# Edits to a nanobody against a YjgF-like protein

Target, a YjgF-like protein from leotiomyceta: MSEIQHISTPKAAQPVAPYSQAIKAGGLVFVSGQIPAAPDGSLVEGSIADKTTVCCEGLKNILEAAGSSISKVTKVTVFITSMENFAEMNSVYEKYFGQHKPARSCVAVKELPKGVPVELECIALA

Starting nanobody (VHH), numbered sequentially along its chain: EVQLVESGGGLVQPGGSLTLSCAASGFTFSDEDMAWYRQAPGKKRELVAYIYTSSVAVYMKSVKGRFTISRDNAKNSVYLQMNSLRAEDTAVYYCAALDSRSSTYYWGQGTLVTVSS

The two are predicted to dock like this:
Amino acid sequence: MSEIQHISTPKAAQPVAPYSQAIKAGGLVFVSGQIPAAPDGSLVEGSIADKTTVCCEGLKNILEAAGSSISKVTKVTVFITSMENFAEMNSVYEKYFGQHKPARSCVAVKELPKGVPVELECIALA
Amino acid sequence: EVQLVESGGGLVQPGGSLTLSCAASGFTFSDEDMAWYRQAPGKKRELVAYIYTSSVAVYMKSVKGRFTISRDNAKNSVYLQMNSLRAEDTAVYYCAALDSRSSTYYWGQGTLVTVSS
Repeated sequence: MSEIQHISTPKAAQPVAPYSQAIKAGGLVFVSGQIPAAPDGSLVEGSIADKTTVCCEGLKNILEAAGSSISKVTKVTVFITSMENFAEMNSVYEKYFGQHKPARSCVAVKELPKGVPVELECIALA
Repeated sequence: EVQLVESGGGLVQPGGSLTLSCAASGFTFSDEDMAWYRQAPGKKRELVAYIYTSSVAVYMKSVKGRFTISRDNAKNSVYLQMNSLRAEDTAVYYCAALDSRSSTYYWGQGTLVTVSS
């Protein structure tokens, strides 16, 4: 029996490169960065709030496929392309993580895959 | 047995509006994401709008601002409100439900939308 489990769900954007949606190992779930894309890979049009919501829906669906949940998240890393987007991103973030308040880093980066303005990854208990 | 039954298609003038409906049965509707796809003659089937179980919606670029997807879990139904219709919106529109166990979609039979003078 493998100590490393590869998690896959049709309810989140499908990998188009050599990575898994998540890895479950050592009592933890490591969820790959979610960009604002529908499960078929189509990019979301809309506000920063709309895009952040899709990222969080991706995280949520992958966690549930791993037998985990938003409530078991211990660390979130938020990537944005400008701090001008922070407050709008955070308003959505609070809806998903405001109750359990996992550890968080939020950083502004020069660019993200496919030119998206926001990406989130997380680590959760299994 | 999963069934998806679309209705509301038809002929409409450019600039007009239509509402598509899809009645779903044979699965727990509130547990699955729903979508509308379309296929014009000679083209690949493409996503038009996607709605998560949370009612978060995403749209393809060419329809954003003109189309609205919604769901009613009490009626096991998903809707597509199509406004400001254009000739390029002419296609067969398909309701889809995501089968989370098989990584595939259940599909309806499709409803034809024709945008023409």

All structures and effects on binding described here are computed by a model rather than measured.

## The rim of the interface and the target's P10–K11 loop

Trial 1 makes the CDR3 edit Y105->R, which comes out behind the starting design in the prediction. The tyrosine has no consistent contact with the target, and the arginine only grazes target P39 and D40. Although it brings a positive charge near an aspartate, no salt bridge forms, and the contacts do not explain the loss. The starting design remains the current lead.

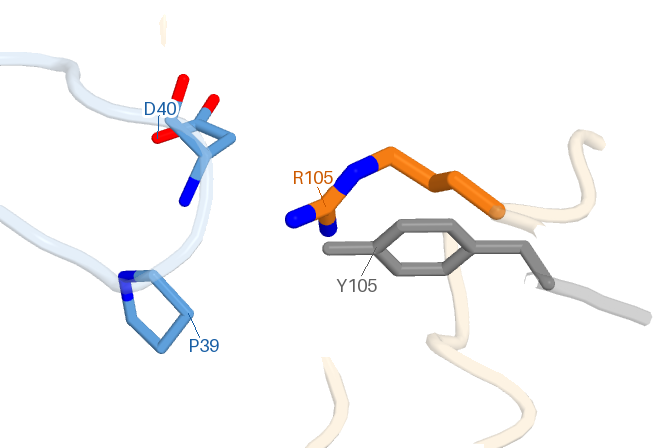
Binder Y105->R beside target P39 and D40, with the old side chain in gray, the new one in orange and target residues in blue. These views use one predicted model apiece and draw its polar contacts as dashes; the text goes by what most predictions agree on, which may be fewer bonds.

Trial 2, A57->T in CDR2, finishes about level with the current lead and is not kept. Neither side chain engages the target, which may be why the larger, more polar threonine is tolerated. Binder L47 loses its contact with target D40 at no evident cost.

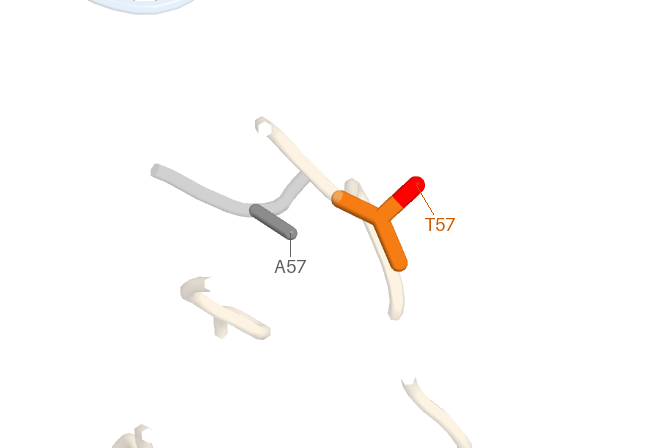
Binder A57->T, with no target residue near enough to draw.

Trial 3 pairs E32->D in CDR1 with S100->G in CDR3, and the prediction puts it behind. Binder E32 forms a salt bridge with target K11, whereas aspartate, one methylene shorter, no longer reaches the target. Binder S100 rests against the same lysine, but glycine only brushes it and target P10. Binder L98 also loses contact with K11. A looser hold on this lysine is the likely cause, though the two edits cannot be separated. Both are dropped.

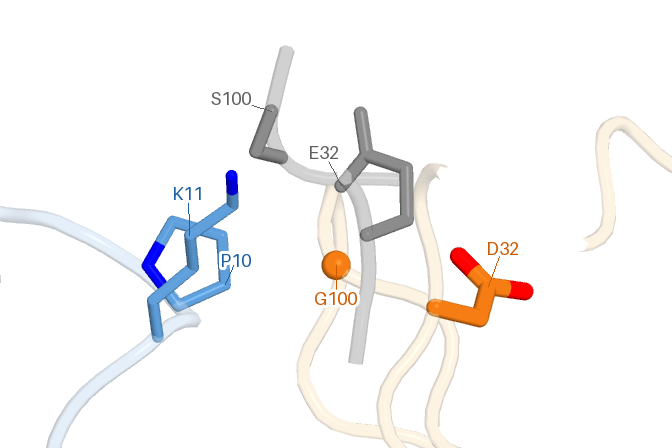
Binder E32->D and S100->G near target P10 and K11.

Trial 4 combines T53->D in CDR2 with L98->I in CDR3 and comes out far ahead in the prediction. The binder's threonine has no regular partner, while the aspartate forms a salt bridge with target K11. Binder L98 lies against target P10 and K11, and the isoleucine, branched closer to the backbone, keeps only the proline contact. Elsewhere, binder Y59 gains a backbone-to-backbone hydrogen bond with target E45, and framework M60 settles against target S42 and L43. The new charge pair is a plausible contributor, but neither edit is tested alone. Both enter the current lead.

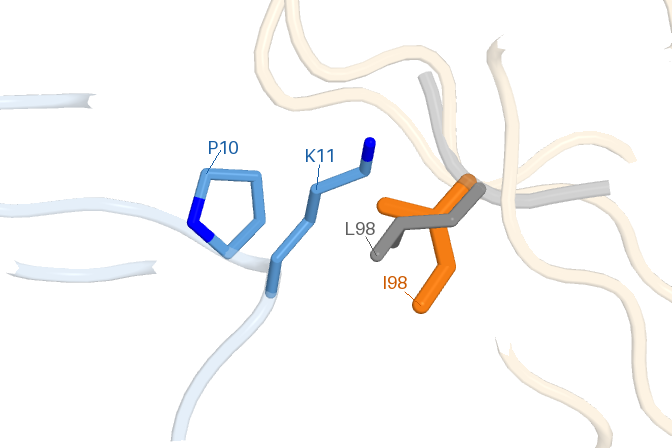
Binder L98->I with target P10 and K11.

## CDR2 against the target's V44 loop and E57 helix, with CDR3 alongside

In trial 5, V58->A in CDR2 and S100->A in CDR3 together move the design far ahead in the prediction. Binder V58 contacts target V44 and V54, while the smaller alanine touches only V44. At binder position 100, alanine lies against target K11 just as serine does. Binder Y52 also loses its contact with target P39, so added contacts cannot account for the gain. One possibility is that a smaller residue at 58 lets CDR2 sit more comfortably on the target. Both edits are carried forward.

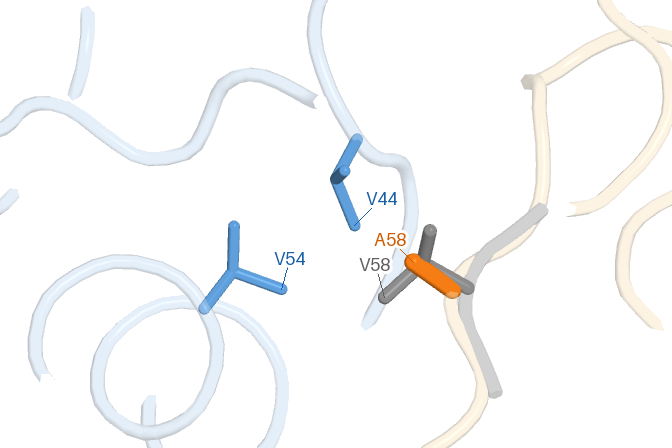
Binder V58->A with target V44 and V54.

Trial 6 introduces Y59->H in CDR2 and Y105->K in CDR3, and the pair falls far behind the current lead. The histidine preserves the hydrogen bond to target E45, as is reasonable for a bond between backbone atoms. Binder Y105 by now lightly touches target P10, P39 and D40, and the lysine gives this up. Binder M60 loses target L43, while binder Y52 regains target P39. Either tyrosine may help support the modelled interface, but the trial cannot say which, and both stay.

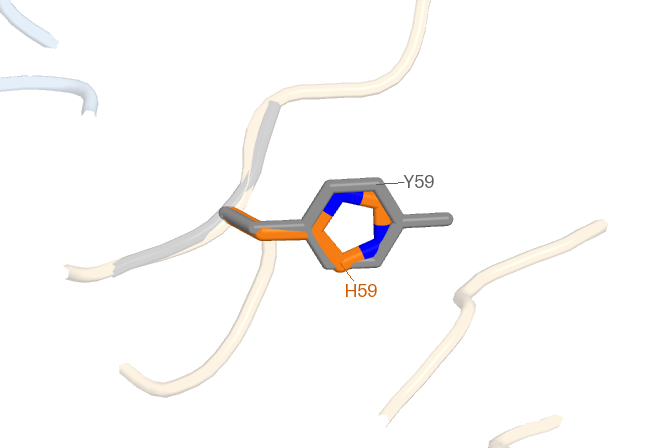
Binder Y59->H, with no target residue within drawing distance.

Trial 7, with A100->S and S103->N in CDR3, leaves the prediction essentially unchanged. Serine meets target K11 as alanine does, and the longer asparagine turns a glancing touch on target P10 into a fuller contact. Restoring S100 at no apparent cost suggests that V58->A matters more in trial 5, although the asparagine could mask an effect. Neither edit is adopted.

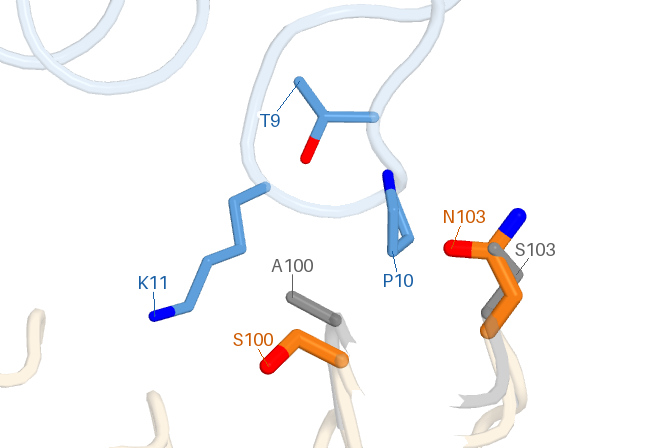
Binder A100->S and S103->N alongside target T9, P10 and K11.

Trial 8 joins V56->K in CDR2 to Y105->I in CDR3 and comes out far behind. Binder V56 sits against target T53 and E57 on a helix. Lysine keeps those contacts and adds a hydrogen bond to target Y96, while binder D53 gains a salt bridge with target K60. Isoleucine at 105 loses the tyrosine's light contacts. The cost may come from confining a long, charged side chain where a compact hydrophobic one fits, from removing the tyrosine, or from both. The current lead stands.

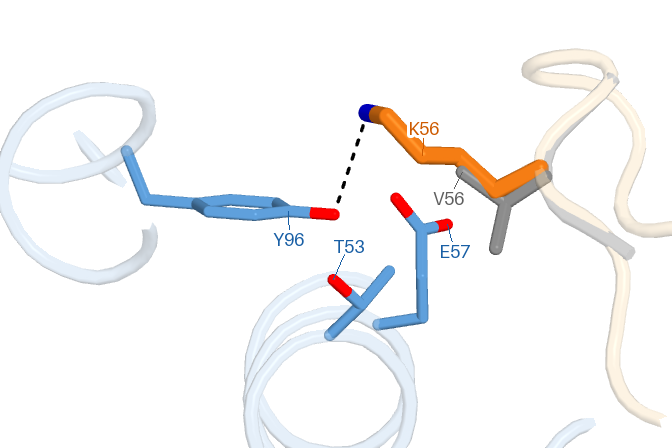
Binder V56->K with target T53, E57 and Y96.

Trial 9 makes two CDR2 edits, Y52->K and A58->L, and the prediction places the result far behind. Binder Y52 lies against target E57. The lysine does too, and it adds hydrogen bonds to target N61 and the backbone of target K11. The leucine reaches beyond target V44 to A38 and V54. More contact evidently need not mean a better fit: leucine may crowd the site, and a flexible lysine may replace a rigid ring poorly. Both edits are discarded.

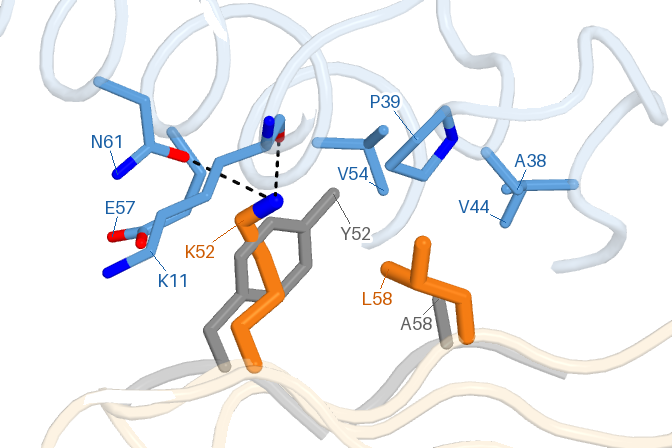
Binder Y52->K and A58->L among target K11, A38, P39, V44, V54, E57 and N61.

Trial 10 tests S103->N alone, which comes out about even with the current lead and is not retained. The asparagine again makes fuller contact with target P10 than serine does, with no predicted benefit. Read with trial 7, this indicates that serine and alanine are also roughly interchangeable at binder position 100.

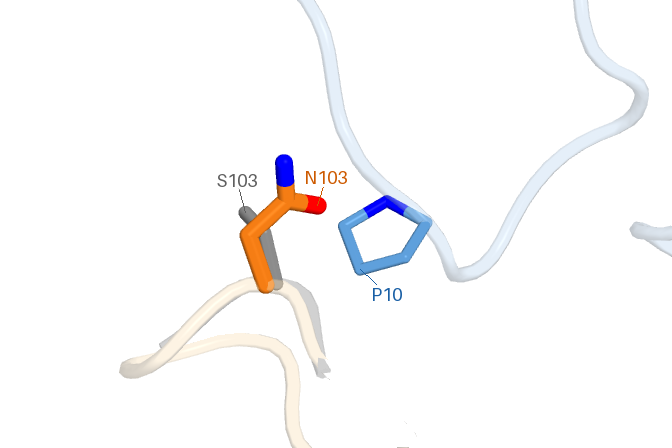
Binder S103->N next to target P10.

With S54->W and Y59->L, both in CDR2, trial 11 lands far behind in the prediction. In the current lead, binder S54 hydrogen-bonds to target E57, and the backbone of binder Y59 bonds to that of target E45. The variant cannot be placed reliably on the target, so its contacts cannot be interpreted. Neither edit is kept.

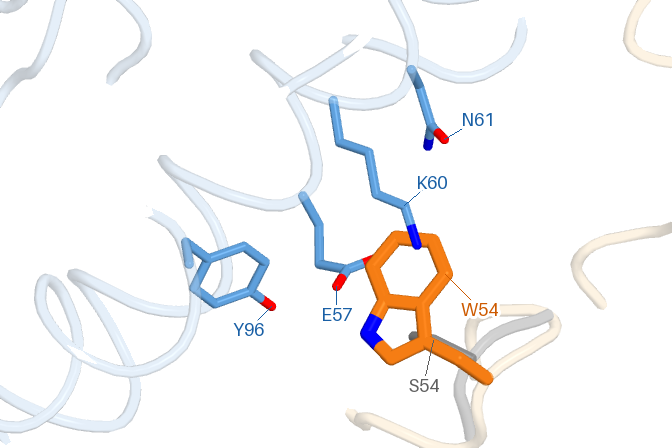
Binder S54->W, with the variant laid onto the earlier design's pose, near target E57, K60, N61 and Y96.

Trial 12 applies S54->W by itself and comes out far behind. The modelled placement is again uncertain. Tryptophan removes the hydroxyl that bonds to target E57, and its bulky ring system probably finds no room against the helix. This edit is enough to produce a large loss, so trial 11 says little about Y59->L. The serine stays.

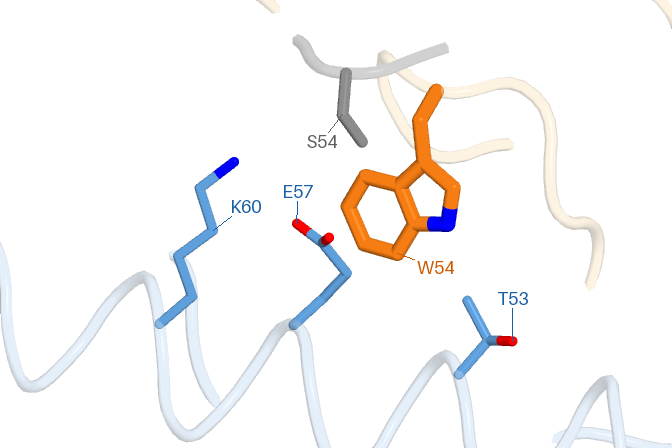
Binder S54->W with target T53, E57 and K60.

## CDR3 beside target P10

Trial 13, D99->V in CDR3, comes out ahead in the prediction and becomes the current lead. Both aspartate and valine only skim target P10, but the neighbouring binder residue I98 gains a contact with target K11. The benefit may therefore be indirect, with an uncharged, beta-branched residue favoring a loop shape that brings I98 closer to the lysine.

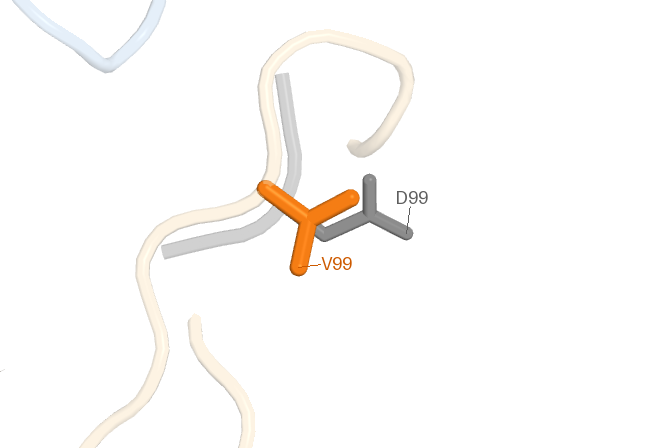
Binder D99->V, with no target residue close enough to show.

Trial 14 combines S103->N with Y105->R, and the prediction is about tied with the current lead. Binder S103 now has no consistent contact, and asparagine just reaches target P10. Arginine keeps a faint touch on target D40 but loses the tyrosine's on P10 and P39, while binder A100 gains contact with target K11. Given the loss in trial 1, the effect of arginine seems to depend on its surroundings, and tyrosine is not strictly required at 105. Neither edit is carried forward.

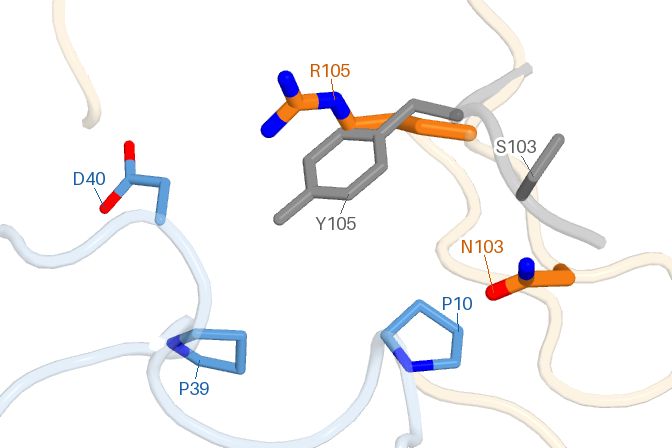
Binder S103->N and Y105->R with target P10, P39 and D40.

## CDR2 at target V44 and K11

Trial 15 makes the reversion A58->V, which falls behind in the prediction. Valine keeps the contact with target V44 and regains the one with V54. This single edit shows that alanine is preferred here despite touching less of the target. Together with trials 5 and 9, it suggests a tight site where extra bulk hinders the fit of the surrounding loop. The alanine is retained.

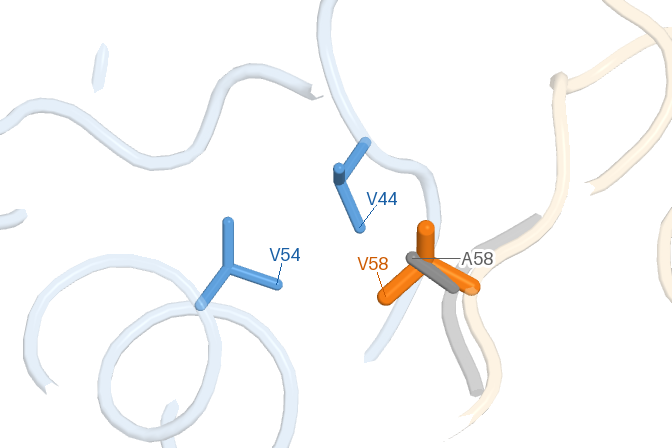
Binder A58->V between target V44 and V54.

Trial 16 reverses a CDR2 charge with D53->R and comes out far behind. Binder D53 forms a salt bridge with target K11, although it also lies near the like-charged target E57. Arginine pairs with target E64 instead and sits close to the positive target K60. Binder D33 loses its packing and salt bridge with K11, gaining a hydrogen bond to target N61, and binder S54 loses its bond to E57. The new pairings apparently cannot make up for the disrupted network around K11, and the aspartate stays.

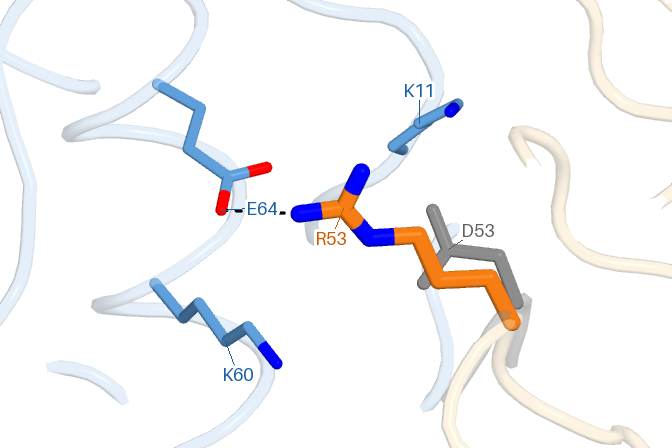
Binder D53->R with target K11, K60 and E64.

## The interface as a whole

The best design overall is the one from trial 13: EVQLVESGGGLVQPGGSLTLSCAASGFTFSDEDMAWYRQAPGKKRELVAYIYDSSVAAYMKSVKGRFTISRDNAKNSVYLQMNSLRAEDTAVYYCAAIVARSSTYYWGQGTLVTVSS

It carries T53->D, V58->A, L98->I, D99->V and S100->A. It comes out far ahead of the starting design in the prediction, and its interface is modelled with confidence.

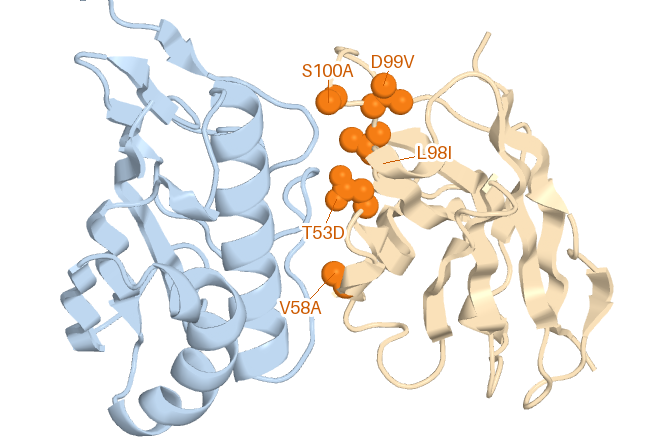
The whole final complex, with the target in pale blue, the binder in pale orange and side chains that differ from the start as orange spheres.

The predictions favor a binder that surrounds target K11 with acidic side chains. Binder E32, D33 and D53 form salt bridges with it, D31 adds a backbone hydrogen bond, and the hydrophobic I98 lies against both K11 and target P10. Next to I98, valine is favored over aspartate at position 99.

Along the target's E57 helix, the favored binder has an aromatic Y52, a small hydrogen-bonding S54 and a compact V56, although positions 52 and 56 are edited only in pairs. Against target V44, the small A58 is preferred. Binder Y50 meets target P39, and Y59 bonds to target E45 through its backbone. The framework also takes part, though no trial edits it: binder Y37, L47, M60 and K61 line the target loop from D40 to E45, and binder K64 pairs with target D50.

The predictions disfavor bulk at binder positions 54 and 58, arginine at 53, and edits that loosen the hold on target K11. Replacing binder Y105 never brings a gain, while serine or alanine at 100 and serine or asparagine at 103 make little difference. Overall, they favor matched charges around the lysine and small side chains where CDR2 lies close to the target, and they do not reward extra contacts in themselves.